The starting design is a helical minibinder of 63 residues, modelled against a pathogenicity island protein from Ligilactobacillus murinus.

Target sequence: MKKNQTREKIDEIKEIILDYLSYRHVMNFAEIELIFDLFGIDWQGDQIIGKTKQNIVFWQGWNKETTKAFYELFNDHKIFIIPTKKALPVYDEFEIKPLIPITHDPKAYYNDLHWLPSLILDEVSTGIK

Starting design: PKRFIKSLMKRVGKYKDMSLEEFMKAIQKKLERLGFLYDLSPKELEKVKKEVRKEFKKFKKKQ

Here is the predicted structure of the unmutated complex.
């Protein structure tokens, strides 16, 4: 019972993320949290989306279900994470940011966690201007 | 917004004991957030509200 409900919840989360992105084409992690709230998705937790060996964080604070849903979309090439300084003004608008040092170097290795501000797209080939 | 209405109506059971106006007031913040996130004009938002009212009335008739 619990595993079937978890799979169904993950699939619902994936559909909601993709539907919003298909309308907007560009979004950030803060927007996704607002979308979760709008659709009554329980999302809060302690998971990190990032490059663990480098201590680089794309986002943090999601639960296992929303994190898994996001990674499935990423691994299936349905969404793309694009590091860019242009993400910062957008996050300022939502007043939601990780409280850790910022980096703009996706290849750097750190001794402590650093946030790499990024946008999320449905097509990498078109890019962000 | 069609997906929002579908999602809302899937969870409408928690509002089963409310009147139409109590329901619309209870979801007012959700409607405001919807308009913000999808850049809806006031006219577009009123269309969504009208459809939500219609769907809630259908739900109440089935009870």
């Amino acid at each position: 019972m619990k595993k079937n409900q978890t799979r169904e919840k993950i699939d619902e989360i994936k559909e909601i993320i993709l539907d919003y992105l298909s309308y907007r084409h560009v979004m950030n992690f803060a927007e996704i949290e607002l979308i979760f709230d709008l659709f009554g998705i329980d999302w809060q937790g302690d998971q990190i989306i990032g490059k663990t060996k480098q201590n680089i964080v794309f986002w943090q604070g999601w639960n296992k279900e929303t994190t898994k849903a996001f990674y499935e979309l990423f691994n299936d090439h349905k969404i793309f994470i694009i590091p860019t300084k242009k993400a910062l003004p957008v996050y300022d608008e939502f007043e939601i940011k990780p409280l850790i040092p910022i980096t703009h170097d996706p290849k750097a290795y750190y001794n402590d966690l650093h946030w790499l501000p990024s946008l999320i797209l449905d097509e990498v080939s078109t890019g962000i201007k | 917004p069609k997906r929002f209405i579908k999602s809302l109506m899937k969870r409408v059971g928690k509002y089963k004991d409310m009147s139409l106006e109590e329901f619309m007031k209870a979801i007012q913040k959700k409607l405001e957030r919807l308009g913000f996130l999808y850049d809806l004009s006031p006219k577009e938002l009123e269309k969504v509200k009208k459809e939500v009212r219609k769907e809630f009335k259908k739900f109440k008739k089935k009870q």

The binder meets the target with its first two helices. On helix 1, Phe4 and Ser7 rest on the target's Phe39, while Arg3 and Arg11 form salt bridges with target Glu15 and Glu12. From helix 2, Arg33, Leu34, Leu37 and Tyr38 cover a hydrophobic patch formed by target Tyr20, Tyr23, Leu34, Ile35 and Leu38. Just beyond that helix, the binder's Asp39 pairs with target Arg24.

All structures and binding effects here are computed, not measured. Each round edits the incumbent, the best binder so far, and is compared with it.

Round 1. How does Phe4→His + Leu37→Gln look for binding?

Result: Poor; predicted binding deteriorates. In the incumbent, Phe4 lies against target Leu38 and Phe39, and Leu37 against target Leu34 and Ile35. The variant cannot be placed reliably on the target. Both edits bring polar groups to greasy surfaces, a plausible cost, though their shares cannot be separated here.

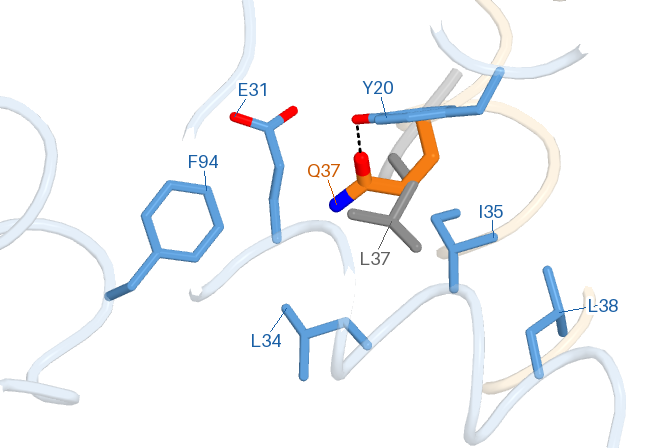
Leu37→Gln near target Tyr20, Leu34 and Ile35, with the old side chain gray, the new one orange and target residues blue. The close-ups each come from a single predicted structure, whose polar contacts are dashed; the text follows the consensus of the predictions, so the two can differ.

Round 2. What does Lys30→Val do to affinity?

Result: It lowers predicted affinity. From helix 2, Lys30 hydrogen-bonds to the backbone of target Leu38. Valine is short and has no side-chain donor, which may be why the variant finds no dependable pose.

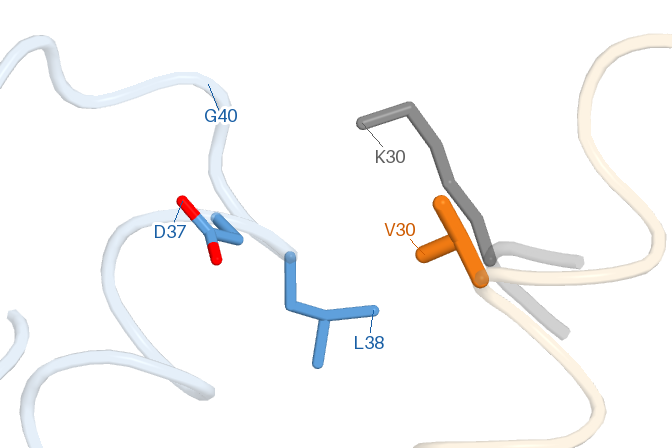
Lys30→Val overlaid on the earlier design's pose, with target Asp37, Leu38 and Gly40.

Round 3. What is the expected effect of Phe4→His alone?

Result: It is expected to diminish binding. Even with Leu37 intact, the binder's placement becomes uncertain. Histidine keeps a ring, but a smaller, more polar one that probably suits target Leu38 and Phe39 less well.

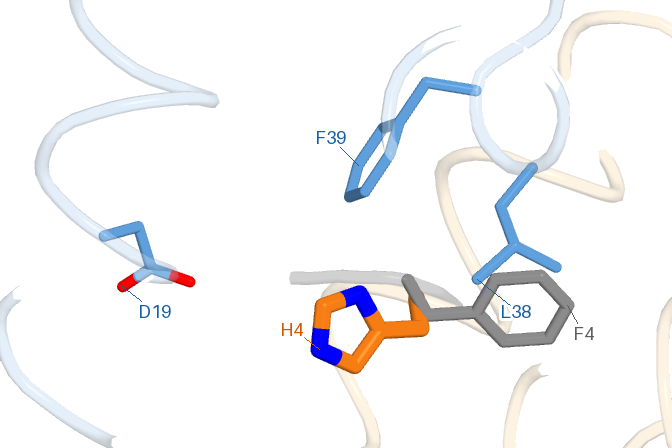
Phe4→His beside target Asp19, Leu38 and Phe39.

Round 4. Is Lys6→Arg likely to improve, impair or maintain binding?

Result: It likely improves predicted binding, and the variant becomes the incumbent. Neither residue at this helix 1 position touches the target consistently, and the binder's Arg33 loses its contact with target Leu38. The contacts do not explain the gain.

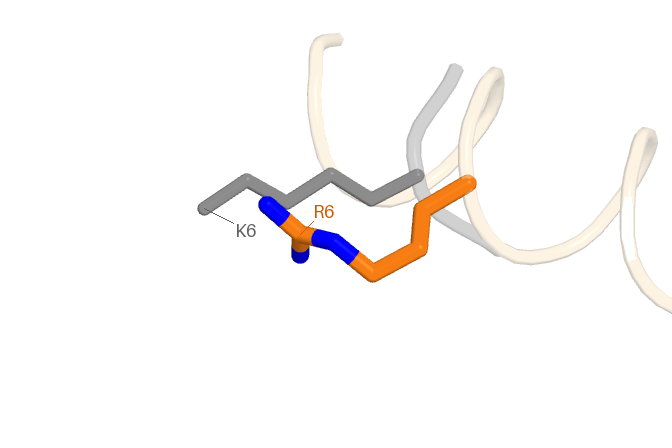
Lys6→Arg, with no target residue close enough to draw.

Round 5. How does Arg11→Leu look for binding?

Result: Unfavorable; modelled binding weakens. In the current incumbent, Arg11 donates a hydrogen bond to the backbone of target Leu38. Leucine cannot do this, and no clear pose emerges, suggesting that the position needs a polar tip.

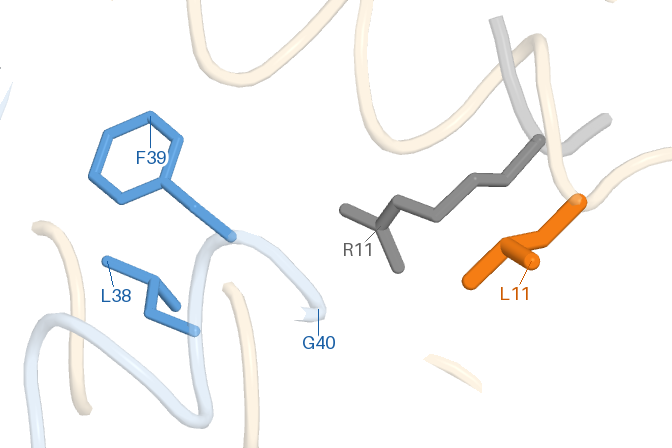
Arg11→Leu near target Leu38, Phe39 and Gly40.

Round 6. What does Phe4→Trp + Phe36→Lys do to affinity?

Result: It lowers predicted affinity sharply, leaving no trustworthy pose. Tryptophan may be too bulky for the space by target Leu38 and Phe39. On helix 2, lysine replaces the ring that rests on target Phe94 with a flexible, charged chain. Either edit could be responsible.

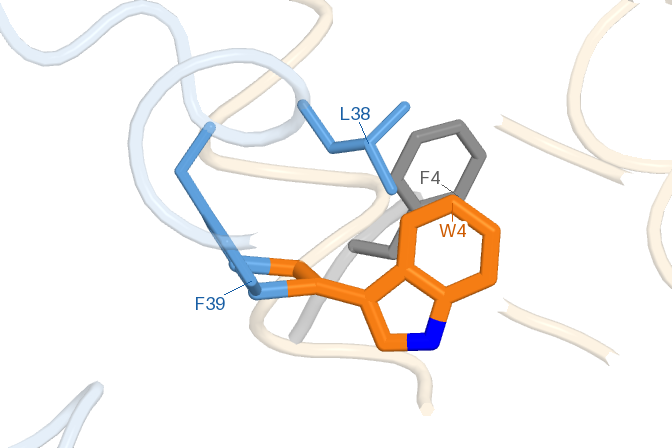
Phe4→Trp beside target Leu38 and Phe39.

Round 7. What effect should we expect from Phe36→Ile?

Result: Weaker binding is expected, and the pose becomes doubtful. Isoleucine is still hydrophobic, so greasiness alone seems insufficient. The contact with target Phe94 may depend on phenylalanine's reach and flat face.

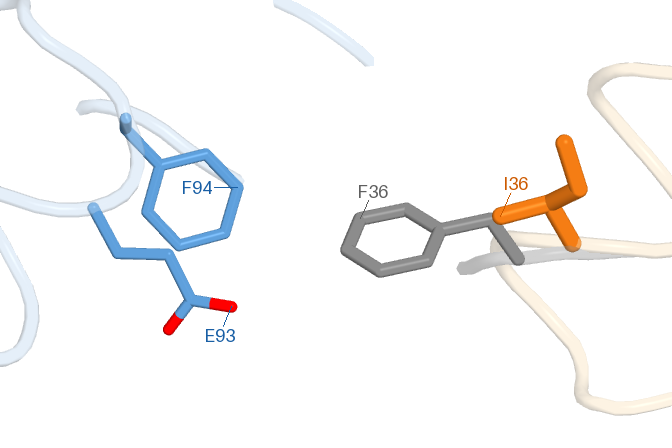
Phe36→Ile near target Glu93 and Phe94.

Round 8. Would Arg3→Glu improve, impair or maintain binding?

Result: It is predicted to impair binding. Arg3 now forms salt bridges with target Glu15 and Asp19 and leans on target Ile16 and Phe39. Glutamate keeps only the Phe39 contact, and the binder's Arg11 loses its backbone hydrogen bond to the target. A negative charge probably sits badly between two acids.

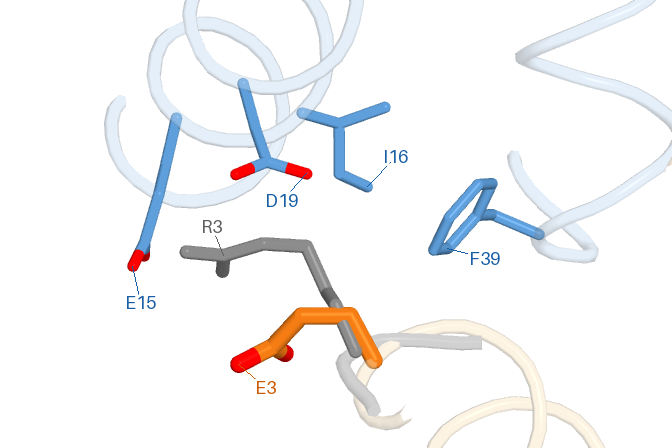
Arg3→Glu among target Glu15, Ile16, Asp19 and Phe39.

Round 9. How does Arg3→Asp look for binding?

Result: Poor; computed binding declines. This time the binder has no reliable placement. Aspartate brings the same charge toward target Glu15 and Asp19, with even less carbon chain for packing, so the same explanation plausibly applies.

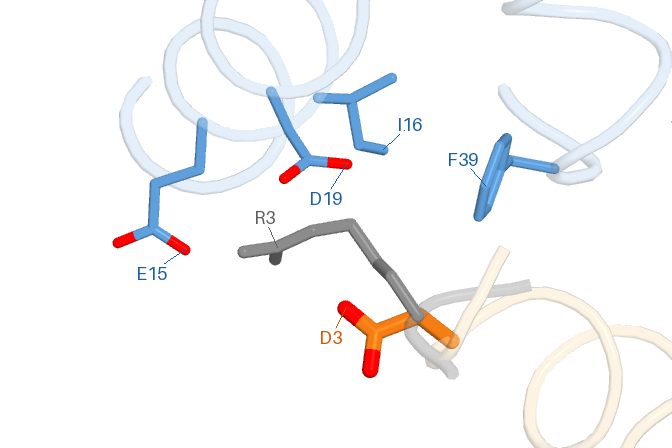
Arg3→Asp with target Glu15, Ile16, Asp19 and Phe39.

Round 10. What does Pro1→Ser + Arg11→Lys + Arg33→Phe + Tyr38→Phe do to affinity?

Result: Predicted affinity falls steeply. Beforehand, Pro1 only grazes target Tyr23, Arg11 bonds to the target backbone, Arg33 lies on target Leu34, and Tyr38 sits against target Tyr20, Tyr23 and Ile35. Afterward, the pose is unresolved. Shortening the donor at 11 and removing the hydroxyl at 38 look mild, but no edit can be blamed or cleared individually.

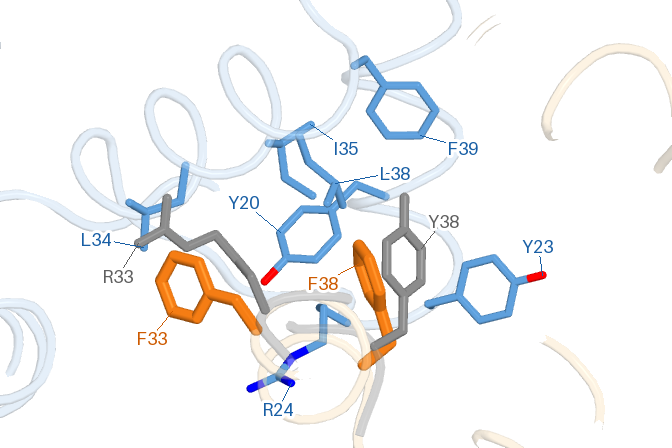
Tyr38→Phe and Arg33→Phe superimposed on the earlier design's pose, with target Tyr20, Tyr23, Leu34 and Leu38.

Round 11. What is the expected effect of Ser7→Leu + Leu37→Lys?

Result: Binding is expected to diminish greatly, and the complex cannot be modelled with confidence. Ser7 hydrogen-bonds to the backbone of target Phe39, which the larger leucine cannot do. Leu37 nestles among target Tyr20, Leu34 and Ile35, where burying a charge would be costly. Both could contribute.

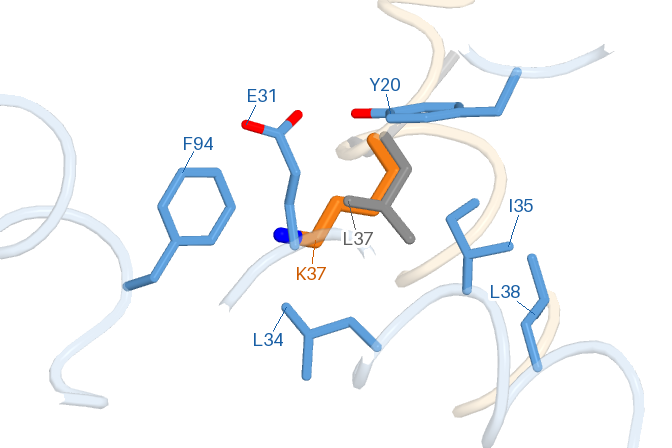
Leu37→Lys laid over the earlier design's pose, near target Tyr20, Leu34 and Ile35.

Round 12. Is Arg3→Leu likely to improve, impair or maintain binding?

Result: It likely improves modelled binding, and it is carried forward. Leucine gives up both salt bridges but fits against target Glu15, Ile16, Asp19 and Phe39. The binder's Arg6 now pairs with target Glu15, Tyr38 hydrogen-bonds to target Asp19, and Lys30 bonds to the backbone of target Leu38. Meanwhile, Arg11 loses its backbone bond, and Arg33 and Leu37 shed some packing. The site apparently rewards a hydrophobic side chain while neighbors satisfy the acids.

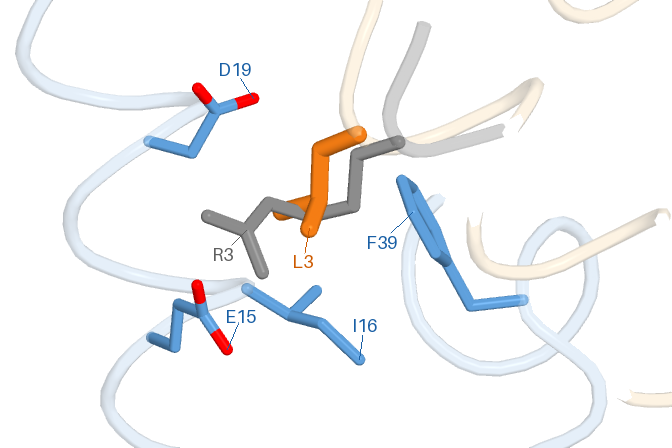
Arg3→Leu among target Glu15, Ile16, Asp19 and Phe39.

Round 13. How does Leu31→Phe + Arg33→Leu + Lys47→Glu + Lys62→Arg look for binding?

Result: Promising; predicted binding improves, and all four edits join the incumbent. Where Arg33 touches only target Leu38, leucine covers target Leu34 too. Lys30 adds a bond to the backbone of target Asp37, and Leu37 regains target Tyr20. Position 31 on helix 2 and positions 47 and 62 on helix 3 make no lasting target contact. Leu33 is thus the most obvious contributor, though it is not tested alone.

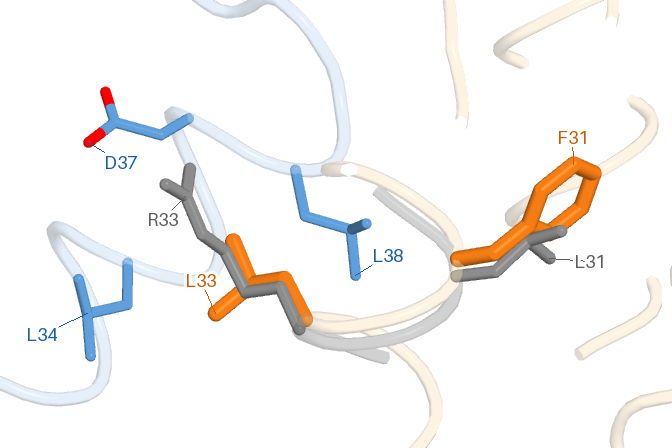
Arg33→Leu and Leu31→Phe, with target Leu34, Asp37 and Leu38.

Round 14. What does Phe4→Val + Arg11→Tyr + Lys30→Val + Tyr38→Ile do to affinity?

Result: It lowers computed affinity severely, and no convincing pose remains. Phe4 and Tyr38 lose their rings, along with the hydroxyl that bonds to target Asp19. Position 11 loses the charge now paired with target Glu12, and position 30 loses its donor to the target backbone. Lys30→Val scores against the design alone in round 2, but the damage here cannot be apportioned.

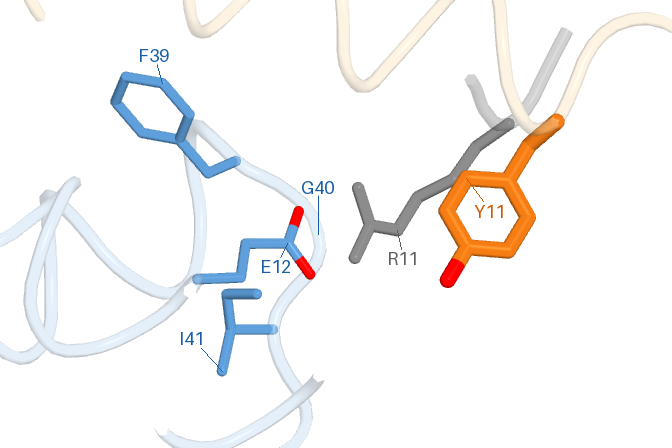
Arg11→Tyr overlaid on the earlier design's pose, near target Glu12, Phe39 and Ile41.

Round 15. What should we expect from Leu3→Asp + Arg6→Ser + Lys30→Arg + Phe36→Met?

Result: Much weaker binding is expected. Asp3 puts a negative charge close to target Asp19, and Ser6 drops the salt bridge to target Glu15. Arg30 touches target Leu38 without lysine's backbone bonds, while Met36 trades target Phe94 for glancing contact with target Arg24 and Leu34. The binder's Phe4 and Ser7 loosen their hold on target Phe39, and Lys10 loses its salt bridge to target Glu12. Several losses probably add up.

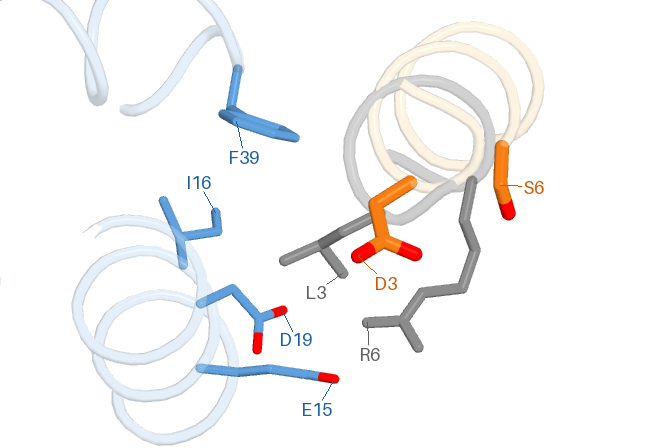
Leu3→Asp and Arg6→Ser, with target Glu15, Ile16, Asp19 and Phe39.

Round 16. Would Arg11→Trp improve, impair or maintain binding?

Result: It is predicted to impair binding. The salt bridge to target Glu12 disappears, and tryptophan finds no stable contact in exchange. As with leucine, a hydrophobic side chain seems unable to replace arginine's long, charged reach.

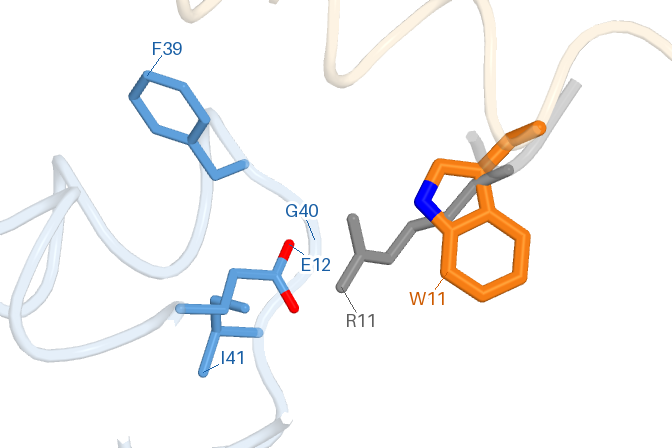
Arg11→Trp near target Glu12, Phe39, Gly40 and Ile41.

Round 17. How does Lys14→Pro + Asp39→Gly look for binding?

Result: Favorable; predicted binding improves, and both edits are kept. Position 14 on helix 1 has no regular target contact before or after. Asp39, in the loop after helix 2, by now only brushes target Arg24, and glycine makes no steady contact. The interface offers no explanation, although proline and glycine both alter backbone preferences and might help the binder's shape.

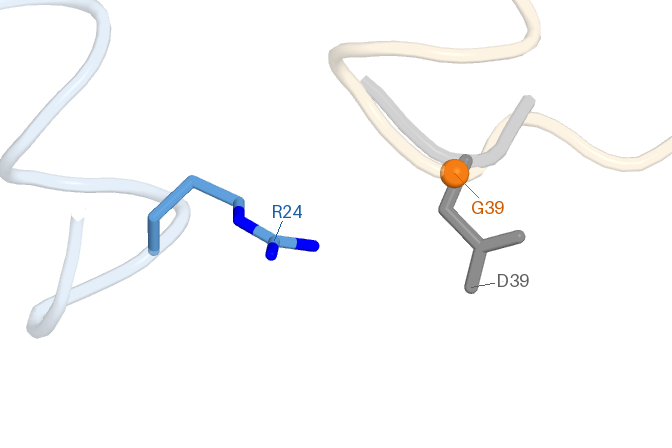
Asp39→Gly near target Arg24.

Round 18. What does Leu3→Lys + Lys10→His do to affinity?

Result: It lowers predicted affinity substantially. Lys3 forms salt bridges with target Glu15 and Asp19 but abandons target Ile16 and Phe39. The binder's Arg6 and Tyr38 lose their bonds to those same acids, and His10 fails to keep the salt bridge to target Glu12. Neither edit is isolated, but the new ion pairs appear to displace existing interactions.

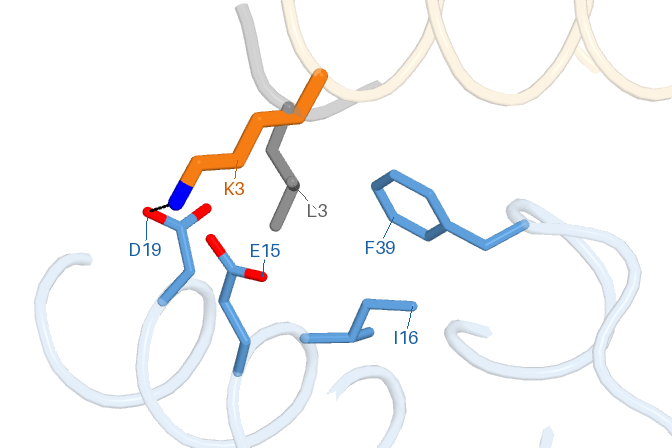
Leu3→Lys among target Glu15, Ile16, Asp19 and Phe39.

Round 19. What is the expected effect of Phe56→Tyr?

Result: No meaningful change in binding is expected, so the incumbent stays. Neither ring at this helix 3 position engages the target consistently, and the added hydroxyl presumably matters little.

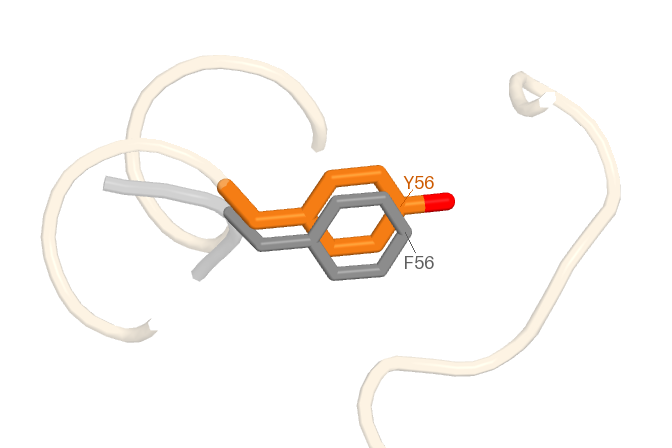
Phe56→Tyr, with no target residue near enough to show.

The best design overall is the incumbent from round 17. It carries Arg3→Leu + Lys6→Arg + Lys14→Pro + Leu31→Phe + Arg33→Leu + Asp39→Gly + Lys47→Glu + Lys62→Arg. It is predicted to bind far better than the start, with a confidently modelled interface.

Final design: PKLFIRSLMKRVGPYKDMSLEEFMKAIQKKFELLGFLYGLSPKELEEVKKEVRKEFKKFKKRQ

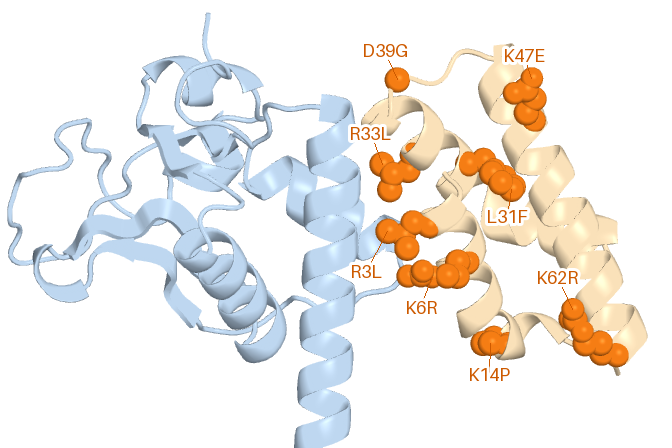
The whole final complex, with the target pale blue, the binder pale orange and side chains that differ from the start as orange spheres.

For this target, the predictions favor a hydrophobic center with polar contacts around it. Binder Leu3 and Phe4 cover target Ile16, Leu38 and Phe39. Binder Leu33, Leu34, Leu37 and Tyr38 cover the patch running from target Leu38 to Tyr20 and Tyr23.

At the rim, the favored design places positive side chains at 6, 10 and 11 to meet target Glu15 and Glu12, and uses the Tyr38 hydroxyl to reach target Asp19. A small serine at 7 and a long lysine at 30 supply hydrogen bonds to the target backbone from Asp37 to Phe39. Phenylalanine is also preferred at 36, although its contact with target Phe94 is not evident in the final model.

The predictions argue against acids at binder position 3, histidine at 4, hydrophobic replacements at 11, valine at 30 and isoleucine at 36. Polar residues at 37 also look risky, though they are tried only alongside other edits. Even an attractive salt bridge deserves caution if it costs hydrophobic packing or takes a neighbor's partner.